Shaping a nanobody against the endoribonuclease YbeY

The starting design was a 119-residue nanobody set against YbeY from Synergistales, with much of its interface formed by CDR2 and the neighboring framework. No binding was measured; all structures and outcomes here came from computational prediction. Residues are numbered sequentially along each chain, without an antibody numbering scheme.

Target sequence: MEISLDVSGEEQVELAMGKPCPLEELRDLAHKIINKELNELVNGENDIKSIEVSLTFVGPDEIRELNREYRDTDEPTDVLSFPLWEGENGRFVVPSSDWGEIALGDIVICPNVVAEFAEKFGKRPEDELMLIYVHGLLHLLGYDHATPEEEAVMWRKQAEYLSKGEGDI

Starting nanobody: EVQLLESGGGLVQPGGSLRLSCAASGRTSGIPVLAWFRQAPGKERELVSEISYFGRTNYADSVKGRFTISRDNSKNTLYLQMNSLKPEDTAVYYCNAKKTYGGEEYSYWGQGTLVTVSS

Co-folded model of the target and the binder:
Amino acid sequence: MEISLDVSGEEQVELAMGKPCPLEELRDLAHKIINKELNELVNGENDIKSIEVSLTFVGPDEIRELNREYRDTDEPTDVLSFPLWEGENGRFVVPSSDWGEIALGDIVICPNVVAEFAEKFGKRPEDELMLIYVHGLLHLLGYDHATPEEEAVMWRKQAEYLSKGEGDI
Amino acid sequence: EVQLLESGGGLVQPGGSLRLSCAASGRTSGIPVLAWFRQAPGKERELVSEISYFGRTNYADSVKGRFTISRDNSKNTLYLQMNSLKPEDTAVYYCNAKKTYGGEEYSYWGQGTLVTVSS
């Protein structure tokens, strides 16, 4: 199964954080997370040959506008996710055998907000970026945090994926 | 609330083309996902194609290469260009708009437009 991460706006990361976008790390995480989670969802059987994820970095004004338009919340946010395979119960809908190539959806991240939160909580901006990115990927796969139980699962998954690759989070 | 109105259906011969449109009205502040579904006589409604706000698309294998989905976000309009139509494409085609906020999903449907491909 082929997994591709289509990244745009990566210059926004350097503008906000003073460091280049860590593209190789982002792509490696996408590969690890999607392979593991999708294999669990399809019980090791799937006809999907390729999966695409879109990641776009934007400035604070743009993400505030998106947040207002799509979530009715007129405030900046660090990440927005737009899943394409979400069912009526919020769970990931496994594509039938008629779908060999799929796009999971879009992740939109504002590096400025990420860096602001990192500073507020005494974390490195690049570590917070990876956390928020993993959070966005999990949303595309149908995870949520609307209940305490869902939040606990979300937290555990994020810690699992980040502890294996990054050290300090 | 979002109101969806499909148009462009009709009778066409095999190999022909049709272009479906779906106009969204009402509270159309940002719609993350727009989709076309279809329901053939005696069958369940099925997803044909979907498109994100950012233009990412999915197509059922049965229509890939023949159908093209597109959206105009400034007009809140969804399109489906259907080429090389076959009798098995005969169905009522429905426009679908989905908005989601953590834990809450809102799904809006049009009334449908009939496409008949005569054999």

In CDR1, Pro32 rested on the target's Tyr70 and Val33 on its Leu84. In CDR2, Ser52 touched the same leucine and hydrogen bonded to target Asp106, while Phe54 lay against Leu66, Phe82, Asp106 and Val108. Binder Arg56 formed salt bridges with Asp6, Glu52 and Asp106, and binder Asn58 hydrogen bonded to the backbone of Ala103. Framework residues Leu47, Ala60 and Asp61 gathered around the target's Trp99, and CDR3 reached its Glu86. Each design was built on the current lead, initially this one, and compared with it.

Mutating proline 32 to aspartate in CDR1 gave a design that ranked worse. The proline had rested on Tyr70 in a target helix, but with aspartate the complex could not be modelled reliably. Trading a nonpolar ring for a charge may have been costly in these surroundings, though there were no new contacts to confirm it.

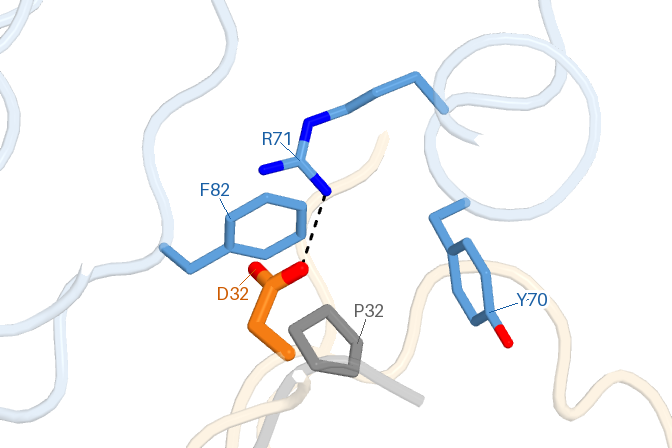
Proline 32 to aspartate near target Tyr70, Arg71 and Phe82, with the old side chain gray, the new one orange and target residues blue. Throughout, dashed lines are the polar contacts of just the one model drawn; the discussion ignores those that don't recur across predictions.

Changing serine 107 to tryptophan in CDR3 was predicted to strengthen binding. The serine had made no lasting contact, whereas the tryptophan lay against Gly87 and Glu88 in a target loop. Glycine leaves its backbone exposed, and a broad ring probably covered that surface well. Although binder Asp61 now sat near the like charge of target Asp98, this design became the current lead.

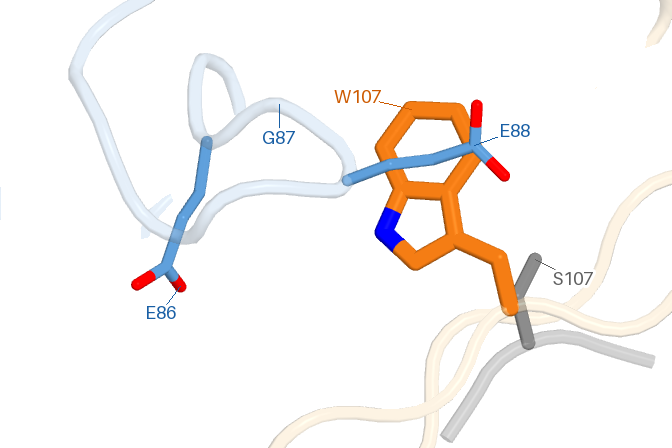
Serine 107 to tryptophan, with target Glu86, Gly87 and Glu88.

With tyrosine 53 to proline in CDR2, the predicted effect was positive. The tyrosine had touched target Tyr70; the proline kept that contact and added Phe82, which binder Pro32 now reached too. Proline sits well against aromatic rings and may also have stiffened the loop. Binder Arg56 lost its salt bridge to Asp106, but binder Glu46 and Asp61 no longer crowded target Asp98. The proline was carried forward.

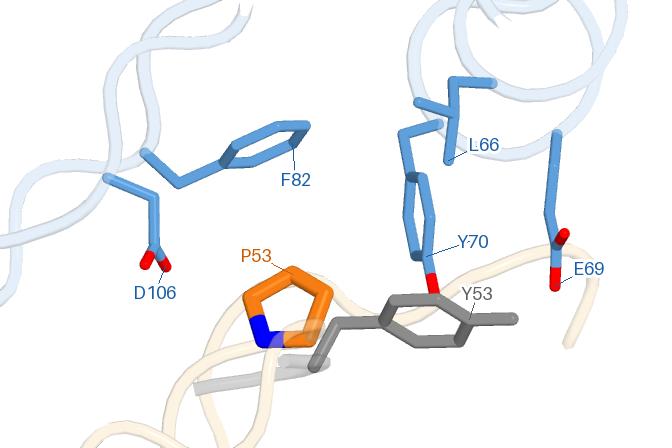
Tyrosine 53 to proline, among target Leu66, Glu69, Tyr70, Phe82 and Asp106.

A design combining glycine 30 to isoleucine in CDR1 with serine 52 to tyrosine in CDR2 ranked far worse. The glycine had grazed target Glu69 and Tyr70, and the serine had touched Leu84 and bonded to Asp106. The variant had no dependable placement. Both mutations added bulk, so crowding was plausible, but neither could be blamed individually.

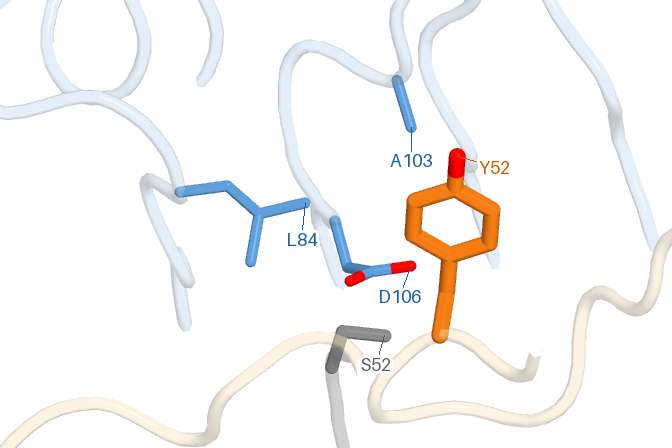
Serine 52 to tyrosine, with target Leu84, Ala103 and Asp106.

The mutation of serine 52 to threonine scored below the current lead. Threonine preserved the contact with target Leu84 and the hydrogen bond to Asp106, and also pressed against that aspartate. Elsewhere, binder Glu105 stopped touching Glu86. Since the hydroxyl still did its job, the extra methyl group may have been too much for the space.

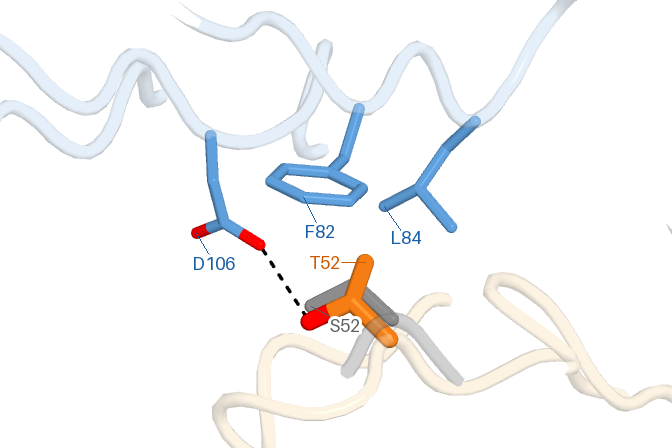
Serine 52 to threonine, between target Phe82, Leu84 and Asp106.

After mutation of proline 53 to serine, the nanobody was predicted to bind far more weakly. The proline had rested against the target's Tyr70 and Phe82, and without it no trustworthy complex emerged. Serine is polar and allows more backbone movement, so it probably supplied neither the nonpolar surface nor the loop shape.

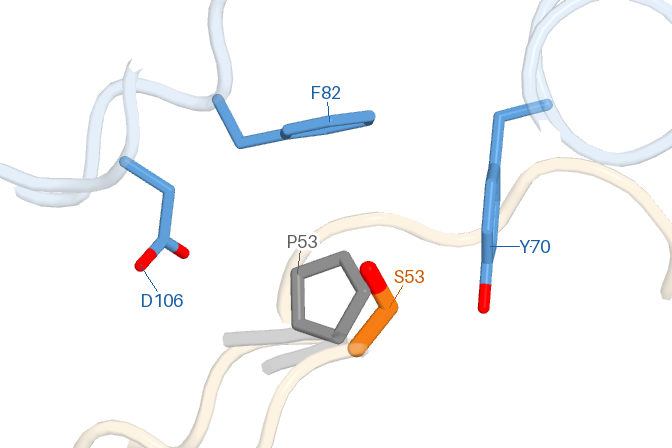
Proline 53 to serine, laid onto the earlier design's pose, with target Tyr70, Phe82 and Asp106.

Pairing phenylalanine 54 to leucine in CDR2 with glutamate 104 to lysine in CDR3 produced a design that ranked better. Leucine kept the contacts with target Phe82, Asp106 and Val108, and exchanged Leu66 for Thr56. Position 104 had no persistent contact before or after. The smaller hydrophobic residue may have fitted better, or the charge reversal may have suited this acidic target from a distance. Their contributions could not be separated, and both entered the current lead.

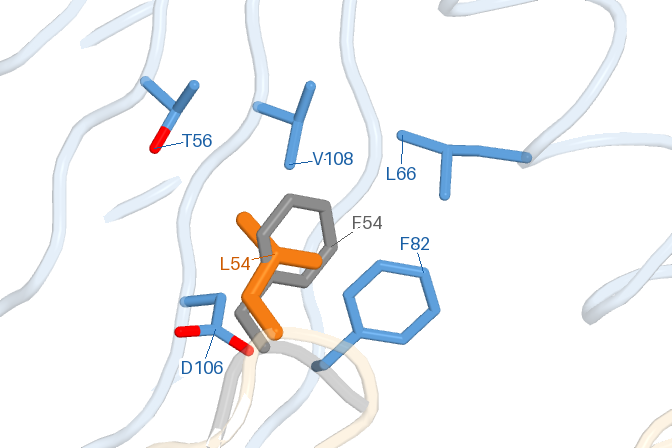
Phenylalanine 54 to leucine, with target Thr56, Leu66, Phe82, Asp106 and Val108.

Together, serine 29 to proline in CDR1 and tryptophan 107 to tyrosine were predicted to weaken binding. The serine had hydrogen bonded to target Asp72, whereas proline only brushed Glu69 and Asp72. Tyrosine still covered Gly87 and Glu88 and added a hydrogen bond to the backbone of Glu86. The lost hydroxyl at 29, the smaller ring at 107, or both could have been responsible.

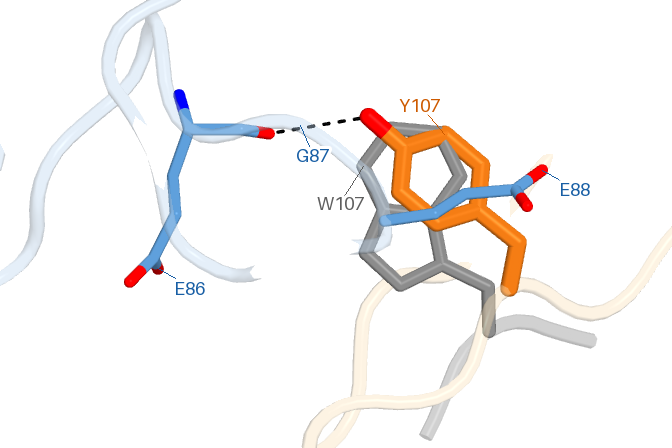
Tryptophan 107 to tyrosine, beside target Glu86, Gly87 and Glu88.

For serine 52 to leucine, the predicted effect was strongly negative. The serine had touched target Leu84 and bonded to Asp106, while the variant could not be placed with any certainty. Leucine is larger and cannot donate a side-chain hydrogen bond, so it probably crowded the site and deprived the aspartate of a partner.

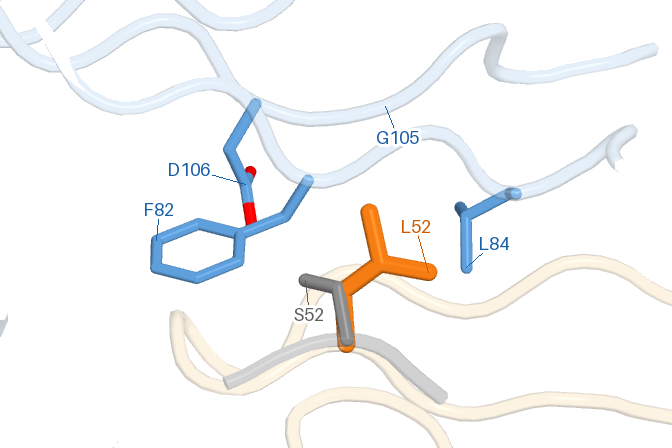
Serine 52 to leucine, laid onto the earlier design's pose, with target Phe82, Leu84, Gly105 and Asp106.

Mutating asparagine 58 to lysine in CDR2 left the design far below the current lead in the ranking. The asparagine had nestled among target Trp85, Ile102 and Ala103, hydrogen bonding to the alanine's backbone. With lysine, no reliable binding mode was found. A long, charged chain was probably ill suited to this largely nonpolar spot, however acidic the target was overall.

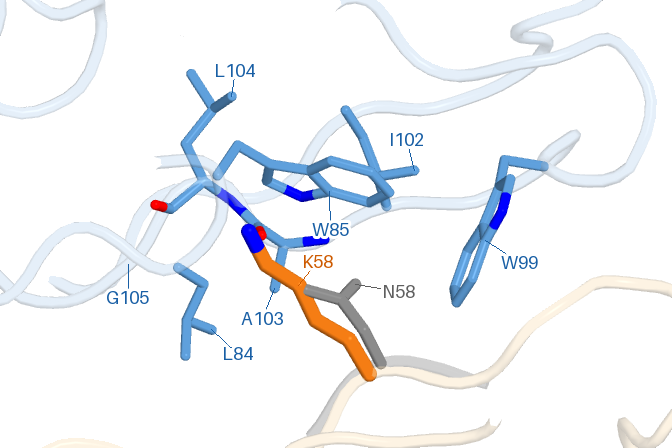
Asparagine 58 to lysine, laid onto the earlier design's pose, with nearby target residues including Trp85, Trp99, Ile102 and Ala103.

Reverting tryptophan 107 to serine was predicted to weaken binding. The contacts with target Gly87 and Glu88 disappeared, and a hydrogen bond gained between binder Lys98 and the backbone of Glu86 did not compensate. This supported the idea that the ring's coverage of the loop was useful.

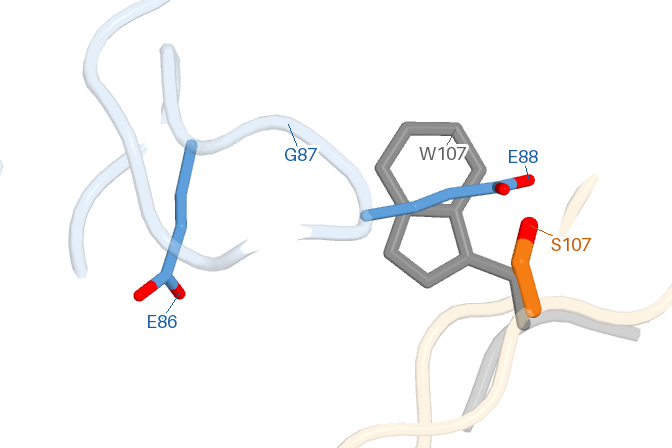
Tryptophan 107 to serine, with target Glu86, Gly87 and Glu88.

Made on the current lead, proline 32 to aspartate ranked better. The proline had touched target Tyr70 and Phe82; the aspartate stayed against Phe82 and formed a salt bridge with Arg71. Binder Lys98 also gained a salt bridge to Glu86, and Trp107 extended onto that glutamate, while Arg56 lost some contact with Asp6. The same mutation had ranked worse in the starting design, so the intervening changes, perhaps those at neighboring CDR2 positions 53 and 54, seemed to have let the carboxylate find a partner. The aspartate was kept.

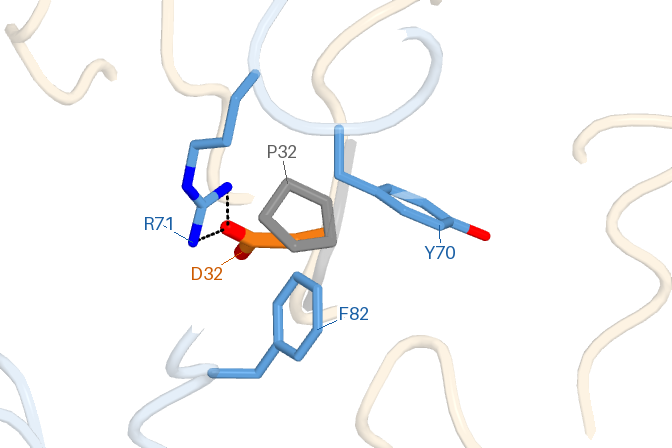
Proline 32 to aspartate, with target Tyr70, Arg71 and Phe82.

Changing lysine 98 to arginine in CDR3 left the ranking about the same. The lysine had hydrogen bonded to the backbone of target Pro83 and paired with Glu86, whereas arginine only skimmed Leu84 and Glu86. The contacts did not explain why this cost so little, though the positive charge was retained. The current lead kept its lysine.

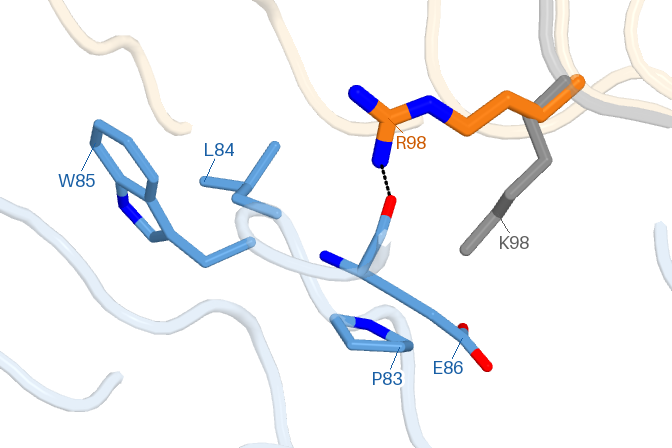
Lysine 98 to arginine, along target Pro83, Leu84, Trp85 and Glu86.

The predicted effect of tyrosine 101 to arginine in CDR3 was roughly neutral. The tyrosine had leaned on target Asp72, and arginine formed no lasting contact despite its complementary charge. The tyrosine's contact was probably a minor one, and the mutation was not carried forward.

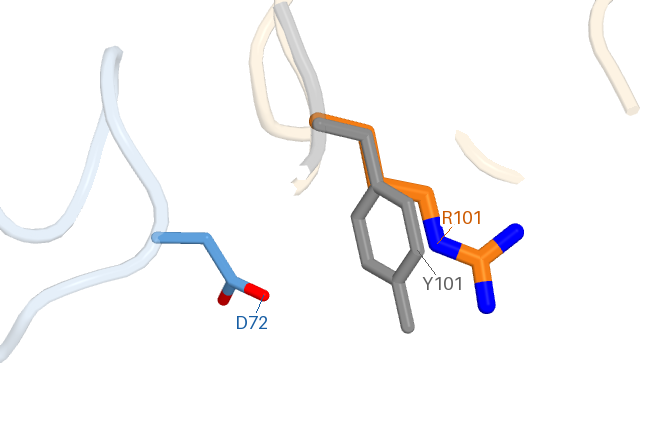
Tyrosine 101 to arginine, near target Asp72.

A design with serine 52 to asparagine scored far below the current lead. Asparagine kept the Leu84 contact and the Asp106 hydrogen bond, and added a bond to the target backbone at Phe82. Binder Glu50 also gained one to the backbone of Trp85. However, binder Asp32 left Phe82, and Arg56 lost its salt bridge with Glu52. The larger side chain seemed to unsettle its neighbors, consistent with the other substitutions here.

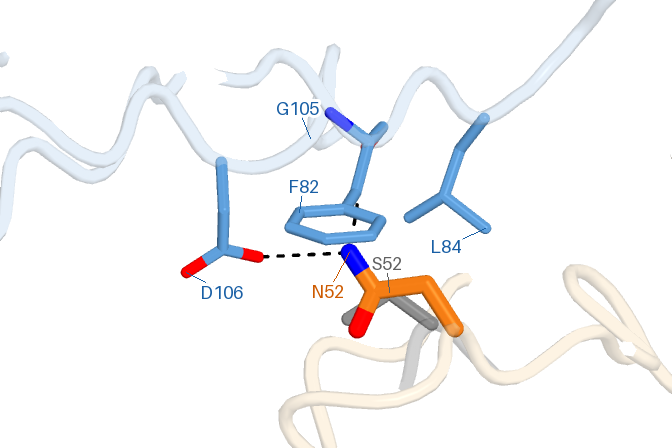
Serine 52 to asparagine, with target Phe82, Leu84, Gly105 and Asp106.

Combining glycine 30 to isoleucine with tryptophan 107 to lysine was predicted to weaken binding greatly. The glycine's backbone hydrogen bond with target Glu69 gave way to contacts with Glu69 and Tyr70, and binder Asp32 lost touch with Phe82. Where tryptophan had covered target Glu86, Gly87 and Glu88, lysine just skirted the first two and made no salt bridge. Either mutation could have done the damage.

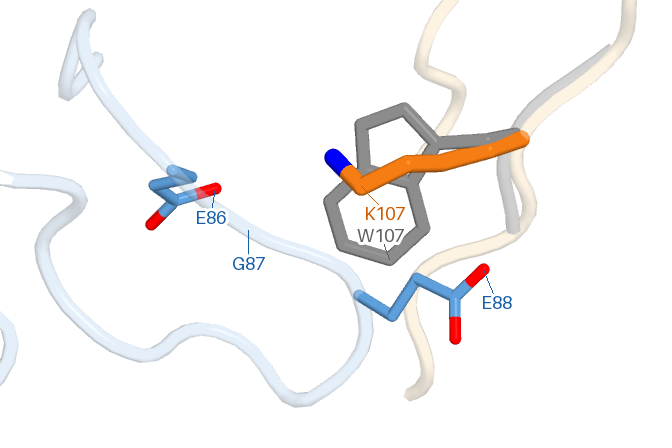
Tryptophan 107 to lysine, beside target Glu86, Gly87 and Glu88.

With proline 53 to histidine, the design ranked far worse. The nanobody adopted a different pose, in which histidine touched target Pro76 and Phe117 and hydrogen bonded to Asp78, replacing the proline's contacts with Tyr70 and Phe82. As with serine, losing the compact, rigid ring seemed to undermine the original arrangement.

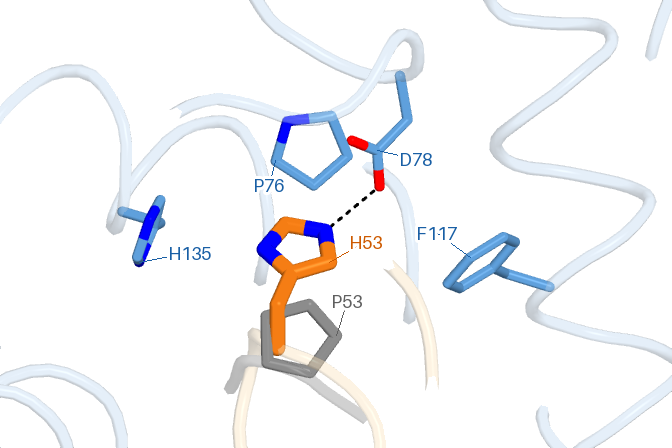
Proline 53 to histidine, with the old binder laid onto the new pose and target Pro76, Asp78, Phe117 and His135 drawn.

The best design overall carried proline 32 to aspartate, tyrosine 53 to proline, phenylalanine 54 to leucine, glutamate 104 to lysine and serine 107 to tryptophan. It ranked far better than the start, and its interface was predicted with confidence.

Final nanobody: EVQLLESGGGLVQPGGSLRLSCAASGRTSGIDVLAWFRQAPGKERELVSEISPLGRTNYADSVKGRFTISRDNSKNTLYLQMNSLKPEDTAVYYCNAKKTYGGKEYWYWGQGTLVTVSS

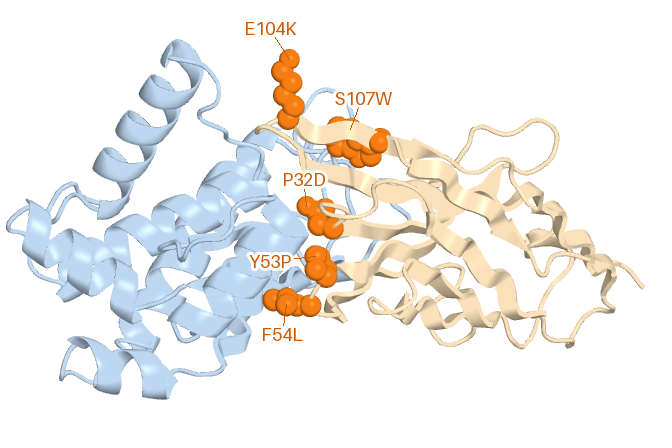
The final complex, with the target pale blue, the binder pale orange and side chains that differ from the start as orange spheres.

Against this target, the predictions favored a closely fitted CDR2: a small serine at 52 bonding to target Asp106, proline at 53 against Tyr70 and Phe82, and asparagine at 58 bonding to the backbone of Ala103. Leucine at 54 and lysine at 104 were favored as a pair. Binder Arg56 among the target's acidic residues and the framework around its Trp99 persisted, but were never mutated. Outside CDR2, the predictions favored a broad tryptophan at 107 over the target's Glu86 to Glu88 loop, and an aspartate at 32 facing Arg71, though only alongside the other retained mutations.

The predictions disfavored anything larger than serine at 52, serine or histidine at 53, lysine at 58 and serine at 107. Isoleucine at 30, proline at 29 and tyrosine or lysine at 107 appeared only in pairs that ranked worse, so they remained suspect. Arginine at 98 or 101 brought no predicted gain, suggesting that on this acidic surface a charge needs a well-placed partner, and that fit matters more than extra hydrogen bonds.